# Tuning a nanobody against a DUF7716 protein

The target is a DUF7716 domain-containing protein from Bacillota, and the sequence used may represent just one of its domains.

Target sequence: MEKLIDLREVLVNVEKFSWEDSLFLPPTETWSLDTNCAILNTDDLDDEEEPRFAIDNNLKDALTIQDVQGVVMNIREQHPECTDDDLLKALLHYYQHDAFIVL

Starting nanobody (VHH): QVQLQESGGGLVQAGGSLRLSCAASGRRVSSRAMGWFRQAPGKEREFVAAISSNGDSTYDADSVKGRFAISRDNAKNTVYLQMNSLKPEDTAVYYCAADKSRRLDVDPEKVKYWGQGTQVTVSS

This is the structural model for those sequences.
Amino acid sequence: MEKLIDLREVLVNVEKFSWEDSLFLPPTETWSLDTNCAILNTDDLDDEEEPRFAIDNNLKDALTIQDVQGVVMNIREQHPECTDDDLLKALLHYYQHDAFIVL
Amino acid sequence: QVQLQESGGGLVQAGGSLRLSCAASGRRVSSRAMGWFRQAPGKEREFVAAISSNGDSTYDADSVKGRFAISRDNAKNTVYLQMNSLKPEDTAVYYCAADKSRRLDVDPEKVKYWGQGTQVTVSS
Repeated sequence: MEKLIDLREVLVNVEKFSWEDSLFLPPTETWSLDTNCAILNTDDLDDEEEPRFAIDNNLKDALTIQDVQGVVMNIREQHPECTDDDLLKALLHYYQHDAFIVL
Repeated sequence: QVQLQESGGGLVQAGGSLRLSCAASGRRVSSRAMGWFRQAPGKEREFVAAISSNGDSTYDADSVKGRFAISRDNAKNTVYLQMNSLKPEDTAVYYCAADKSRRLDVDPEKVKYWGQGTQVTVSS
């Protein structure tokens, strides 16, 4: 079921989402743990097609769940006691640099 | 919704060089990590090299380190594998790979899109 969820929920529970899906976020660089986002599948879409749910909620394809799972796994290995804010910082770094954060 | 087409394979003597190309088309191909895997007869498909979606990060298998170089041209949605100092053990079908992600997973079971493969044969 397509729905809006908080970015915190995605980061904290990333293993529960399908690696085949994509994380859609608002088209801004200032994301927070309370940012509303959606997890949507794009496998059946044409080159220029966007999911209707994303259009209706002004969301853009930002990262795959596979990306997010890798980010969370990586930061937890470096800092097993990482906080929700640490997860967010790691995600933002990865989004900007195509590379995992190094603590 | 992503199509990959490899080219550049062939027969080459040990010590020689080849350059493989992979043209990508489809949804958001410039935002995807790409790379190469290979499969020798009777063996499992193994990771060779990958390049991140923006081209700034590359990584490769230890067996090819220093000999192969991966690059991409996002204006053409094409990834290249320059293979130098080729050895008979490099003989394999080379597969172009792409994923939705910004970094390509080294586990082939996590890779979403594959080309049809191009044969590279290195004679002694």

The site spans helix residues Q66, D67, Y94 and Y95, strand residues S22 and D61 to T64, and loop residues including W19, E20, D43, D47 and D98. Both chains are numbered sequentially, without an antibody numbering scheme.

All structures and binding outcomes here are computed, and none has been checked by experiment. Each round makes substitutions in the parent sequence, the best nanobody so far, and is judged against it.

## Round 1: S57R

S57R: keep or toss, binding-wise?

Result: Toss; predicted binding worsens. In CDR2, S57 only grazes the target's D98. Arginine might seem a natural partner for that acid, but the variant cannot be placed reliably on the target, so the cause of the decline is unclear.

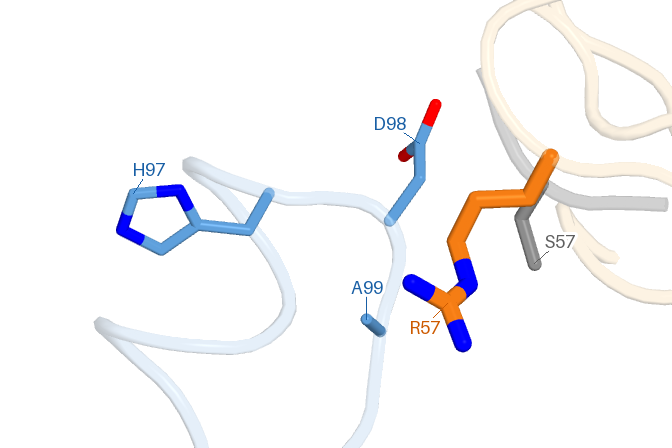
S57R beside the target's H97, D98 and A99, with the old side chain in gray, the new one in orange and target residues in blue. Only one of the repeated predictions is pictured each time, with dashes for its possible hydrogen bonds; the text follows the consensus of the predictions, so the two can differ.

## Round 2: R102V

Should R102V go forward in affinity maturation?

Result: No; it is predicted to undermine binding severely. R102, in CDR3, lies against the target's L63, Y94 and Y95 and forms a salt bridge with its D98. It also hydrogen-bonds to the target's Y95 backbone and, through its own backbone, to D67. The variant has no dependable pose, plausibly because valine lacks both the reach and the charge for this job.

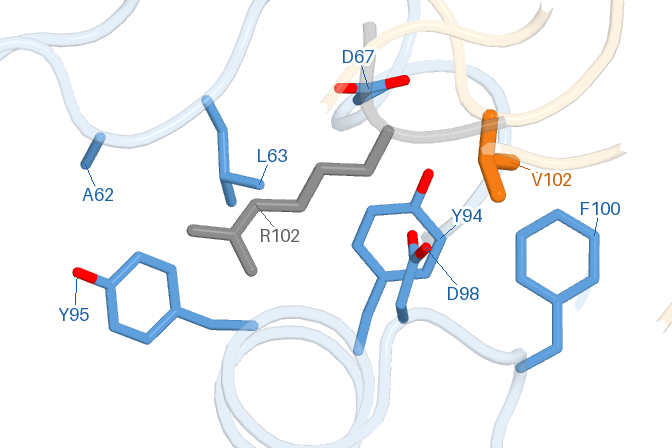
R102V among the target's L63, D67, Y94, Y95 and D98.

## Round 3: N54D

What does N54D do to complex formation?

Result: Complex formation is predicted to be disfavoured. N54, in CDR2, rests on the target's D98 and hydrogen-bonds to it through both side chain and backbone. No trustworthy pose emerges for the variant. Aspartate probably suffers by replacing a hydrogen-bond donor with a negative charge beside another acid.

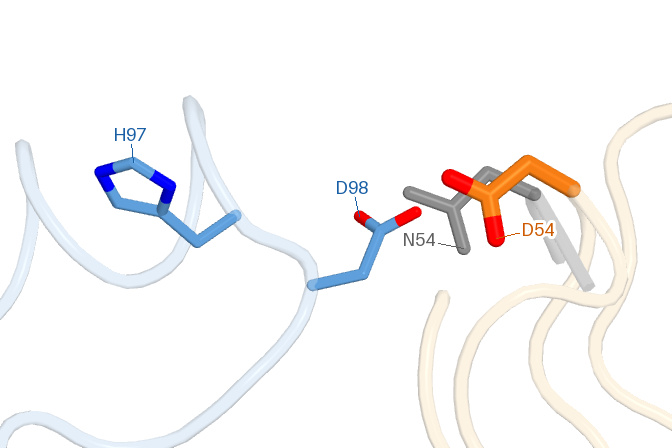
N54D with the target's H97 and D98.

## Round 4: R103T

Is R103T one to keep or toss?

Result: Toss; modelled binding weakens. R103, in CDR3, leans on the target's Y94 and F100 and hydrogen-bonds to the backbone of its D98. The variant's placement is uncertain, but threonine may be too small to cover this aromatic surface.

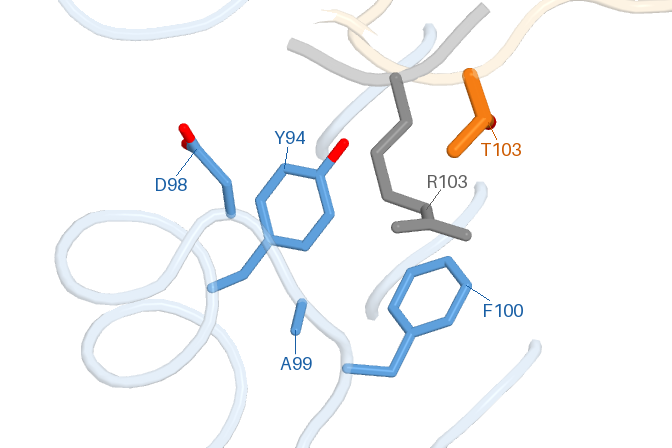
R103T near the target's Y94, D98 and F100.

## Round 5: K100W

Does K100W belong in an affinity-matured design?

Result: It is optional; predicted binding is about the same, and the parent sequence stays. The CDR3 lysine forms a salt bridge with the target's D43, hydrogen-bonds to its E20 backbone and sits against its T64. Tryptophan merely brushes the target's T42 and T64. Meanwhile, the nanobody's R27 and K112 gain hydrogen bonds to the target backbone at D46 and E20, respectively, which may offset the loss.

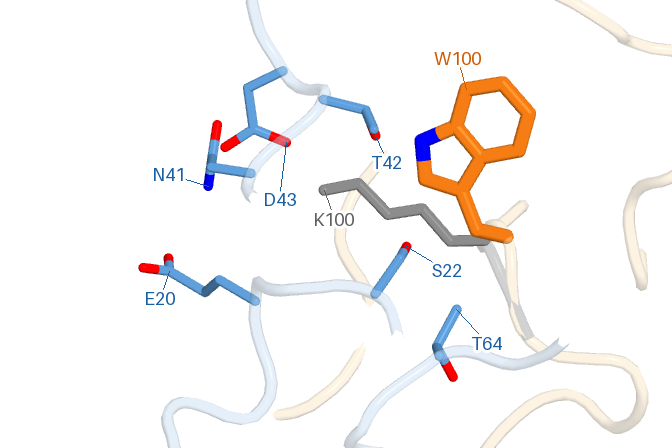
K100W with the target's E20, T42, D43 and T64.

## Round 6: K110W

How does K110W affect formation of the complex?

Result: The complex is predicted to be less favoured. K110, in CDR3, makes only glancing contact with the target's W19 and Q66, and the variant yields no reliable pose. Added bulk or the loss of positive charge near an acidic target could matter, but the contacts do not settle it.

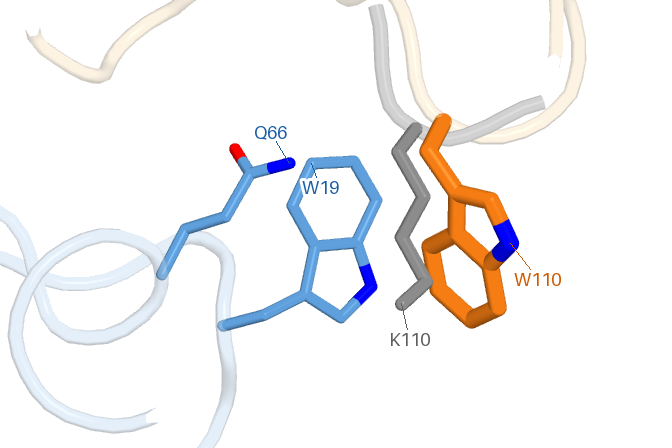
K110W beside the target's W19 and Q66.

## Round 7: R102L

R102L: keep or toss?

Result: Toss; predicted binding falls sharply. Leucine is longer than valine and might suit the target's L63, Y94 and Y95, yet this variant also lacks a convincing pose. It cannot reproduce arginine's salt bridge to the target's D98 or its hydrogen bond to the Y95 backbone, suggesting that hydrophobicity alone is insufficient.

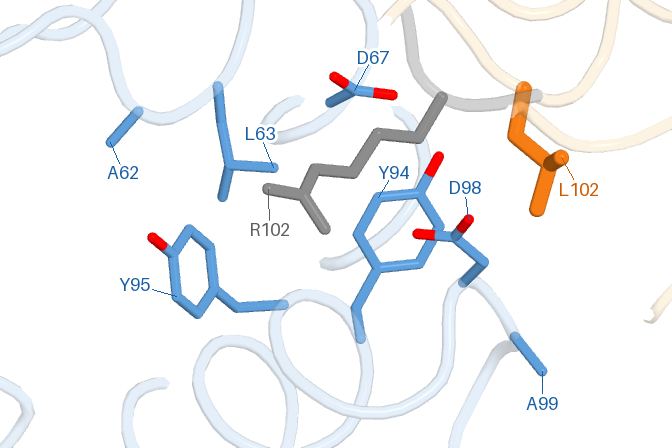
R102L, with the variant laid onto the earlier design's pose, among the target's L63, D67, Y94, Y95 and D98.

## Round 8: D99S+R103S

Should affinity maturation take up D99S+R103S?

Result: No; the pair is expected to weaken binding. In CDR3, D99 just reaches the target's Q66, while R103 covers its Y94 and F100. The variant cannot be positioned with confidence. A small residue at 103 echoes round 4, but the effects of the two substitutions cannot be separated.

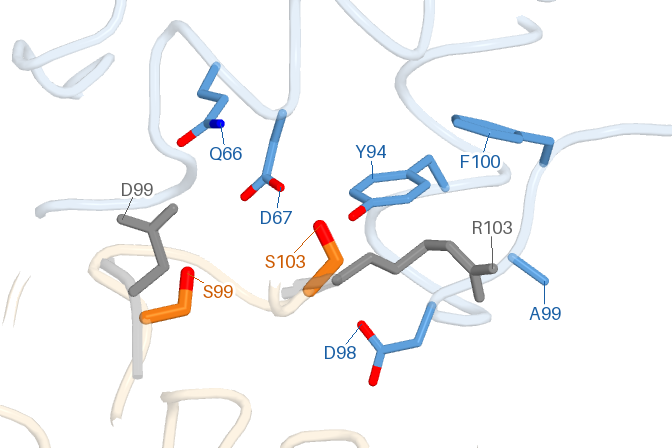
D99S+R103S near the target's Q66, Y94, D98 and F100.

## Round 9: D105S

What is the outlook for complex formation with D105S?

Result: Complex formation is predicted to be favoured, and D105S joins the parent sequence. This CDR3 position only skims the target's Q66, before and after. Elsewhere, the nanobody's R27 loses its bonds to the target's E49 and E50, and its R28 no longer packs against the target's D61. The contacts therefore do not explain the gain; removing a negative charge near an acidic surface may help.

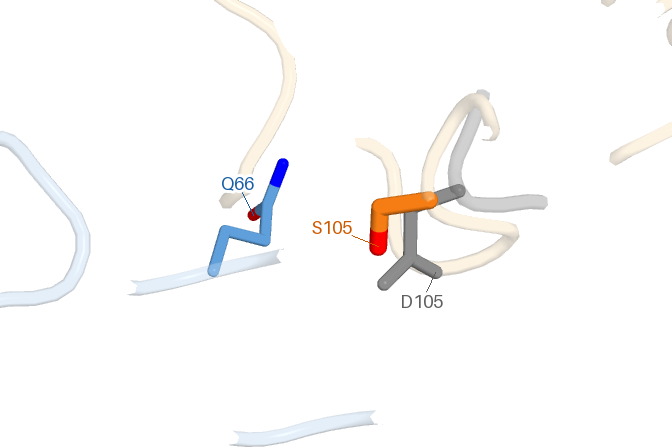
D105S beside the target's Q66.

## Round 10: V29Q

For binding, is V29Q kept or tossed?

Result: Keep; predicted binding improves, so the parent sequence now carries V29Q+D105S. V29, in CDR1, has no consistent contact with the target. Glutamine hydrogen-bonds to the backbone of the target's D47, and its longer, polar side chain plausibly suits this loop better.

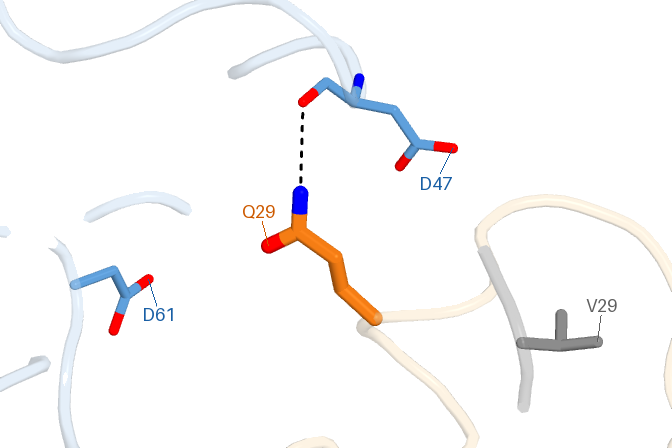
V29Q near the target's D47 and D61, with the old binder laid onto the new pose.

## Round 11: R103V

Is R103V worth including in affinity maturation?

Result: No; it is predicted to harm binding greatly. In this parent sequence, R103 lies against the target's Y94 and F100 and hydrogen-bonds to Y94 through its own backbone. Valine keeps only the packing on Y94, although the nanobody's Q1 gains a hydrogen bond to the target's D43 backbone. As with threonine, a short, branched side chain seems a poor match.

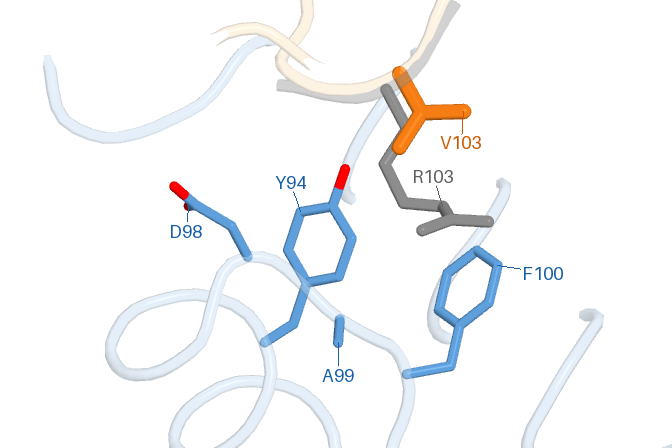
R103V with the target's Y94, D98 and F100.

## Round 12: S101R

What happens to complex formation with S101R?

Result: It is predicted to be strongly disfavoured. S101, in CDR3, nestles against the target's T64, and the arginine variant has no credible pose. Although the target's acidic D67 is close, there is probably too little room for a long side chain.

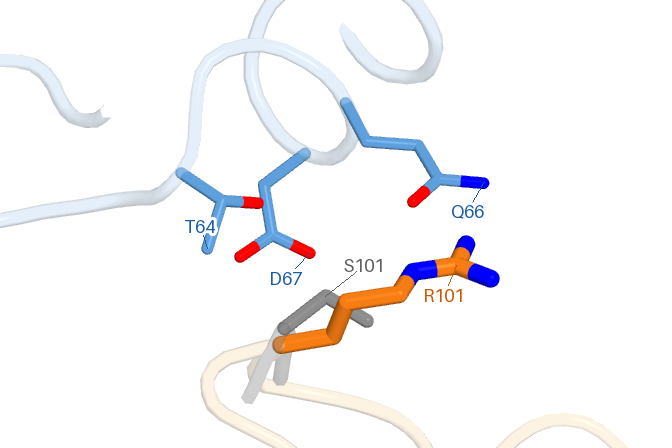
S101R beside the target's T64, Q66 and D67.

## Round 13: R102M

Keep R102M, or toss it?

Result: Toss; computed binding worsens. Methionine retains packing on the target's L63, D67, Y94 and D98, plus the backbone hydrogen bond to D67. It loses the D98 salt bridge and all contact with Y95, while the nanobody's S52 gains a hydrogen bond to the target's D98. A flexible, unbranched chain appears to mimic arginine's stem without replacing its charged tip.

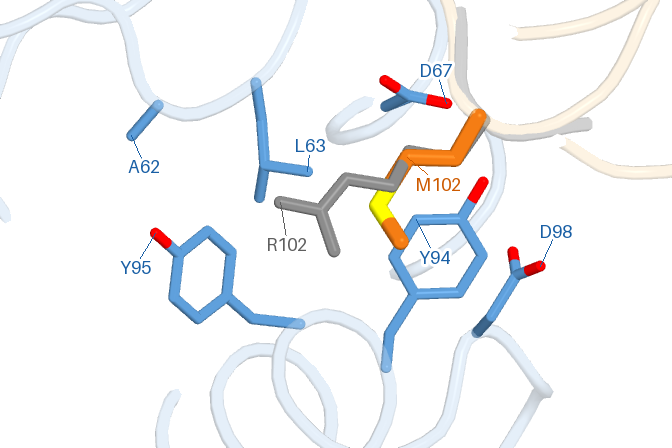
R102M among the target's L63, D67, Y94, Y95 and D98.

## Round 14: N54Q+S101K

Should N54Q+S101K advance in affinity maturation?

Result: No; predicted binding drops steeply. N54 hydrogen-bonds to the target's D98 and H97 backbone, while S101 sits against its T64. Both substitutions lengthen a side chain already in contact, and no reliable pose results. Crowding at 101 would agree with round 12, but N54Q may contribute too.

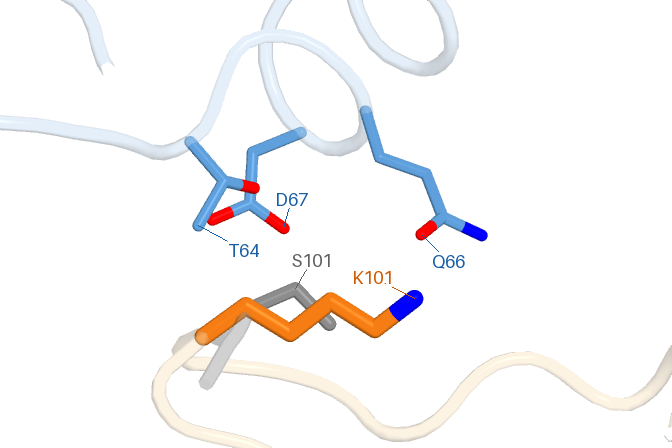
S101K near the target's T64, Q66 and D67.

## Round 15: D99N+R103F

How does the complex fare with D99N+R103F?

Result: Its formation is predicted to be favoured, and both substitutions enter the parent sequence. D99 only grazes the target's W19 and Q66, whereas N99 hydrogen-bonds to Q66 and carries no negative charge. F103 keeps the packing on the target's Y94, though not the hydrogen bond to it or the contact with F100.

The nanobody's R102 adds a hydrogen bond to the target's Y94 backbone, its K112 trades a hydrogen bond to the target's E20 backbone for a salt bridge, and its R27 stops packing on the target's D47. A broad ring may fill position 103 better than small residues do, but neither substitution can be credited alone.

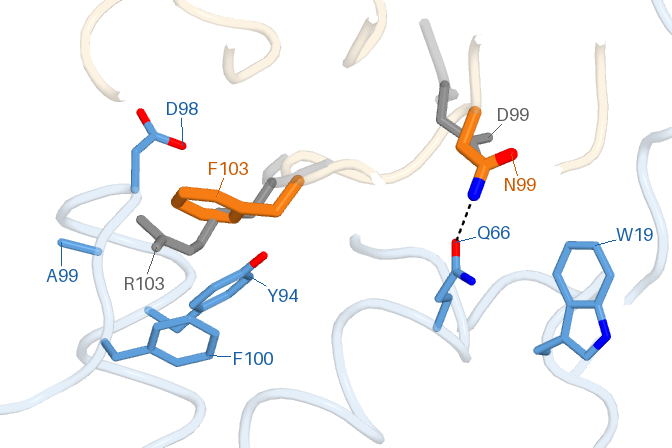
D99N+R103F with the target's W19, Q66, Y94 and F100.

## Round 16: D56G+K100L

D56G+K100L: keep or toss, binding-wise?

Result: Toss; modelled binding is much worse. Position 56, in CDR2, makes no lasting target contact as either residue. K100 by now hydrogen-bonds to the target's S22 and T42, pairs with its D61 and rests on its T64; leucine keeps none of this.

The pose shifts, with the nanobody's N99 and S101 losing their hydrogen bonds to the target's Q66, while its Q1 and R27 find new contacts. Losing lysine is a plausible cause, but K100W was tolerated in an earlier parent sequence, and glycine could also loosen CDR2.

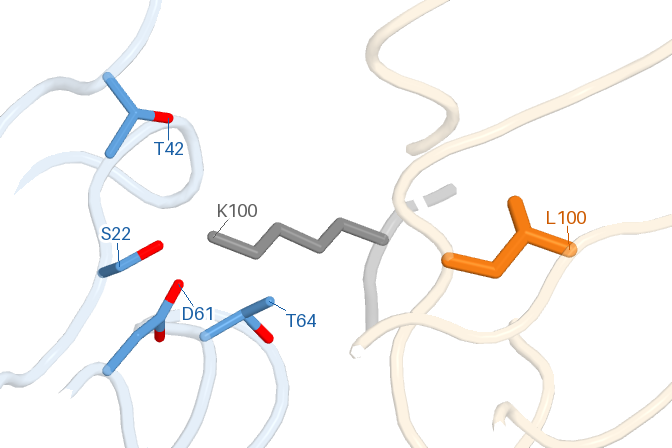
K100L with the target's S22, T42, D61 and T64.

## What this target wants

The best design carries V29Q+D99N+R103F+D105S. Its interface is modelled with confidence, and it is predicted to bind far better than the starting nanobody.

Final sequence: QVQLQESGGGLVQAGGSLRLSCAASGRRQSSRAMGWFRQAPGKEREFVAAISSNGDSTYDADSVKGRFAISRDNAKNTVYLQMNSLKPEDTAVYYCAANKSRFLSVDPEKVKYWGQGTQVTVSS

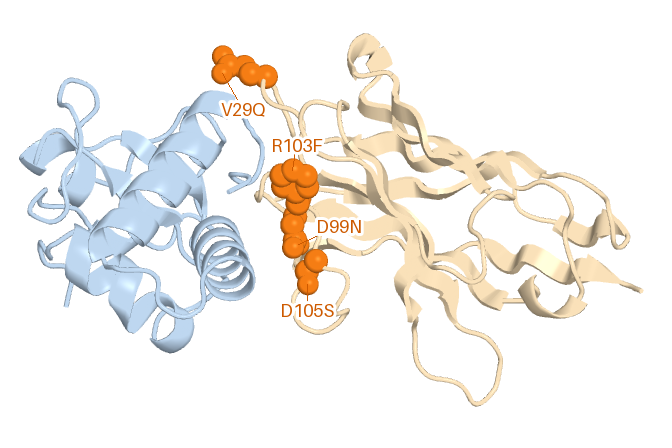
The final complex, with the target in pale blue, the nanobody in pale orange and side chains that differ from the start as orange spheres.

The predictions favour an interface carried by CDR3 and centred on R102, whose long stem and positive tip suit the target's L63, Y94, Y95 and D98. Beside it, they favour a small serine at 101, against the target's T64 and Q66, and a large side chain at 103, against its Y94. Phenylalanine serves there alongside N99, which bonds to the target's Q66.

Around this core, the final model pairs the nanobody's K100 with the target's D61, K112 with its E20 and D43, and R32 with its D47, while the nanobody's K110 rests on the target's W19. Neutral polar residues are favoured at nanobody positions 29, 54 and 105, although Q29 and N54 show no steady contact in the final model.

The predictions argue against hydrophobic replacements for R102, small residues at 103, long ones at 101, an acid at 54 and tryptophan at 110. They also caution against adding positive charge indiscriminately: even on this acidic target, arginine fares poorly at 57 and 101.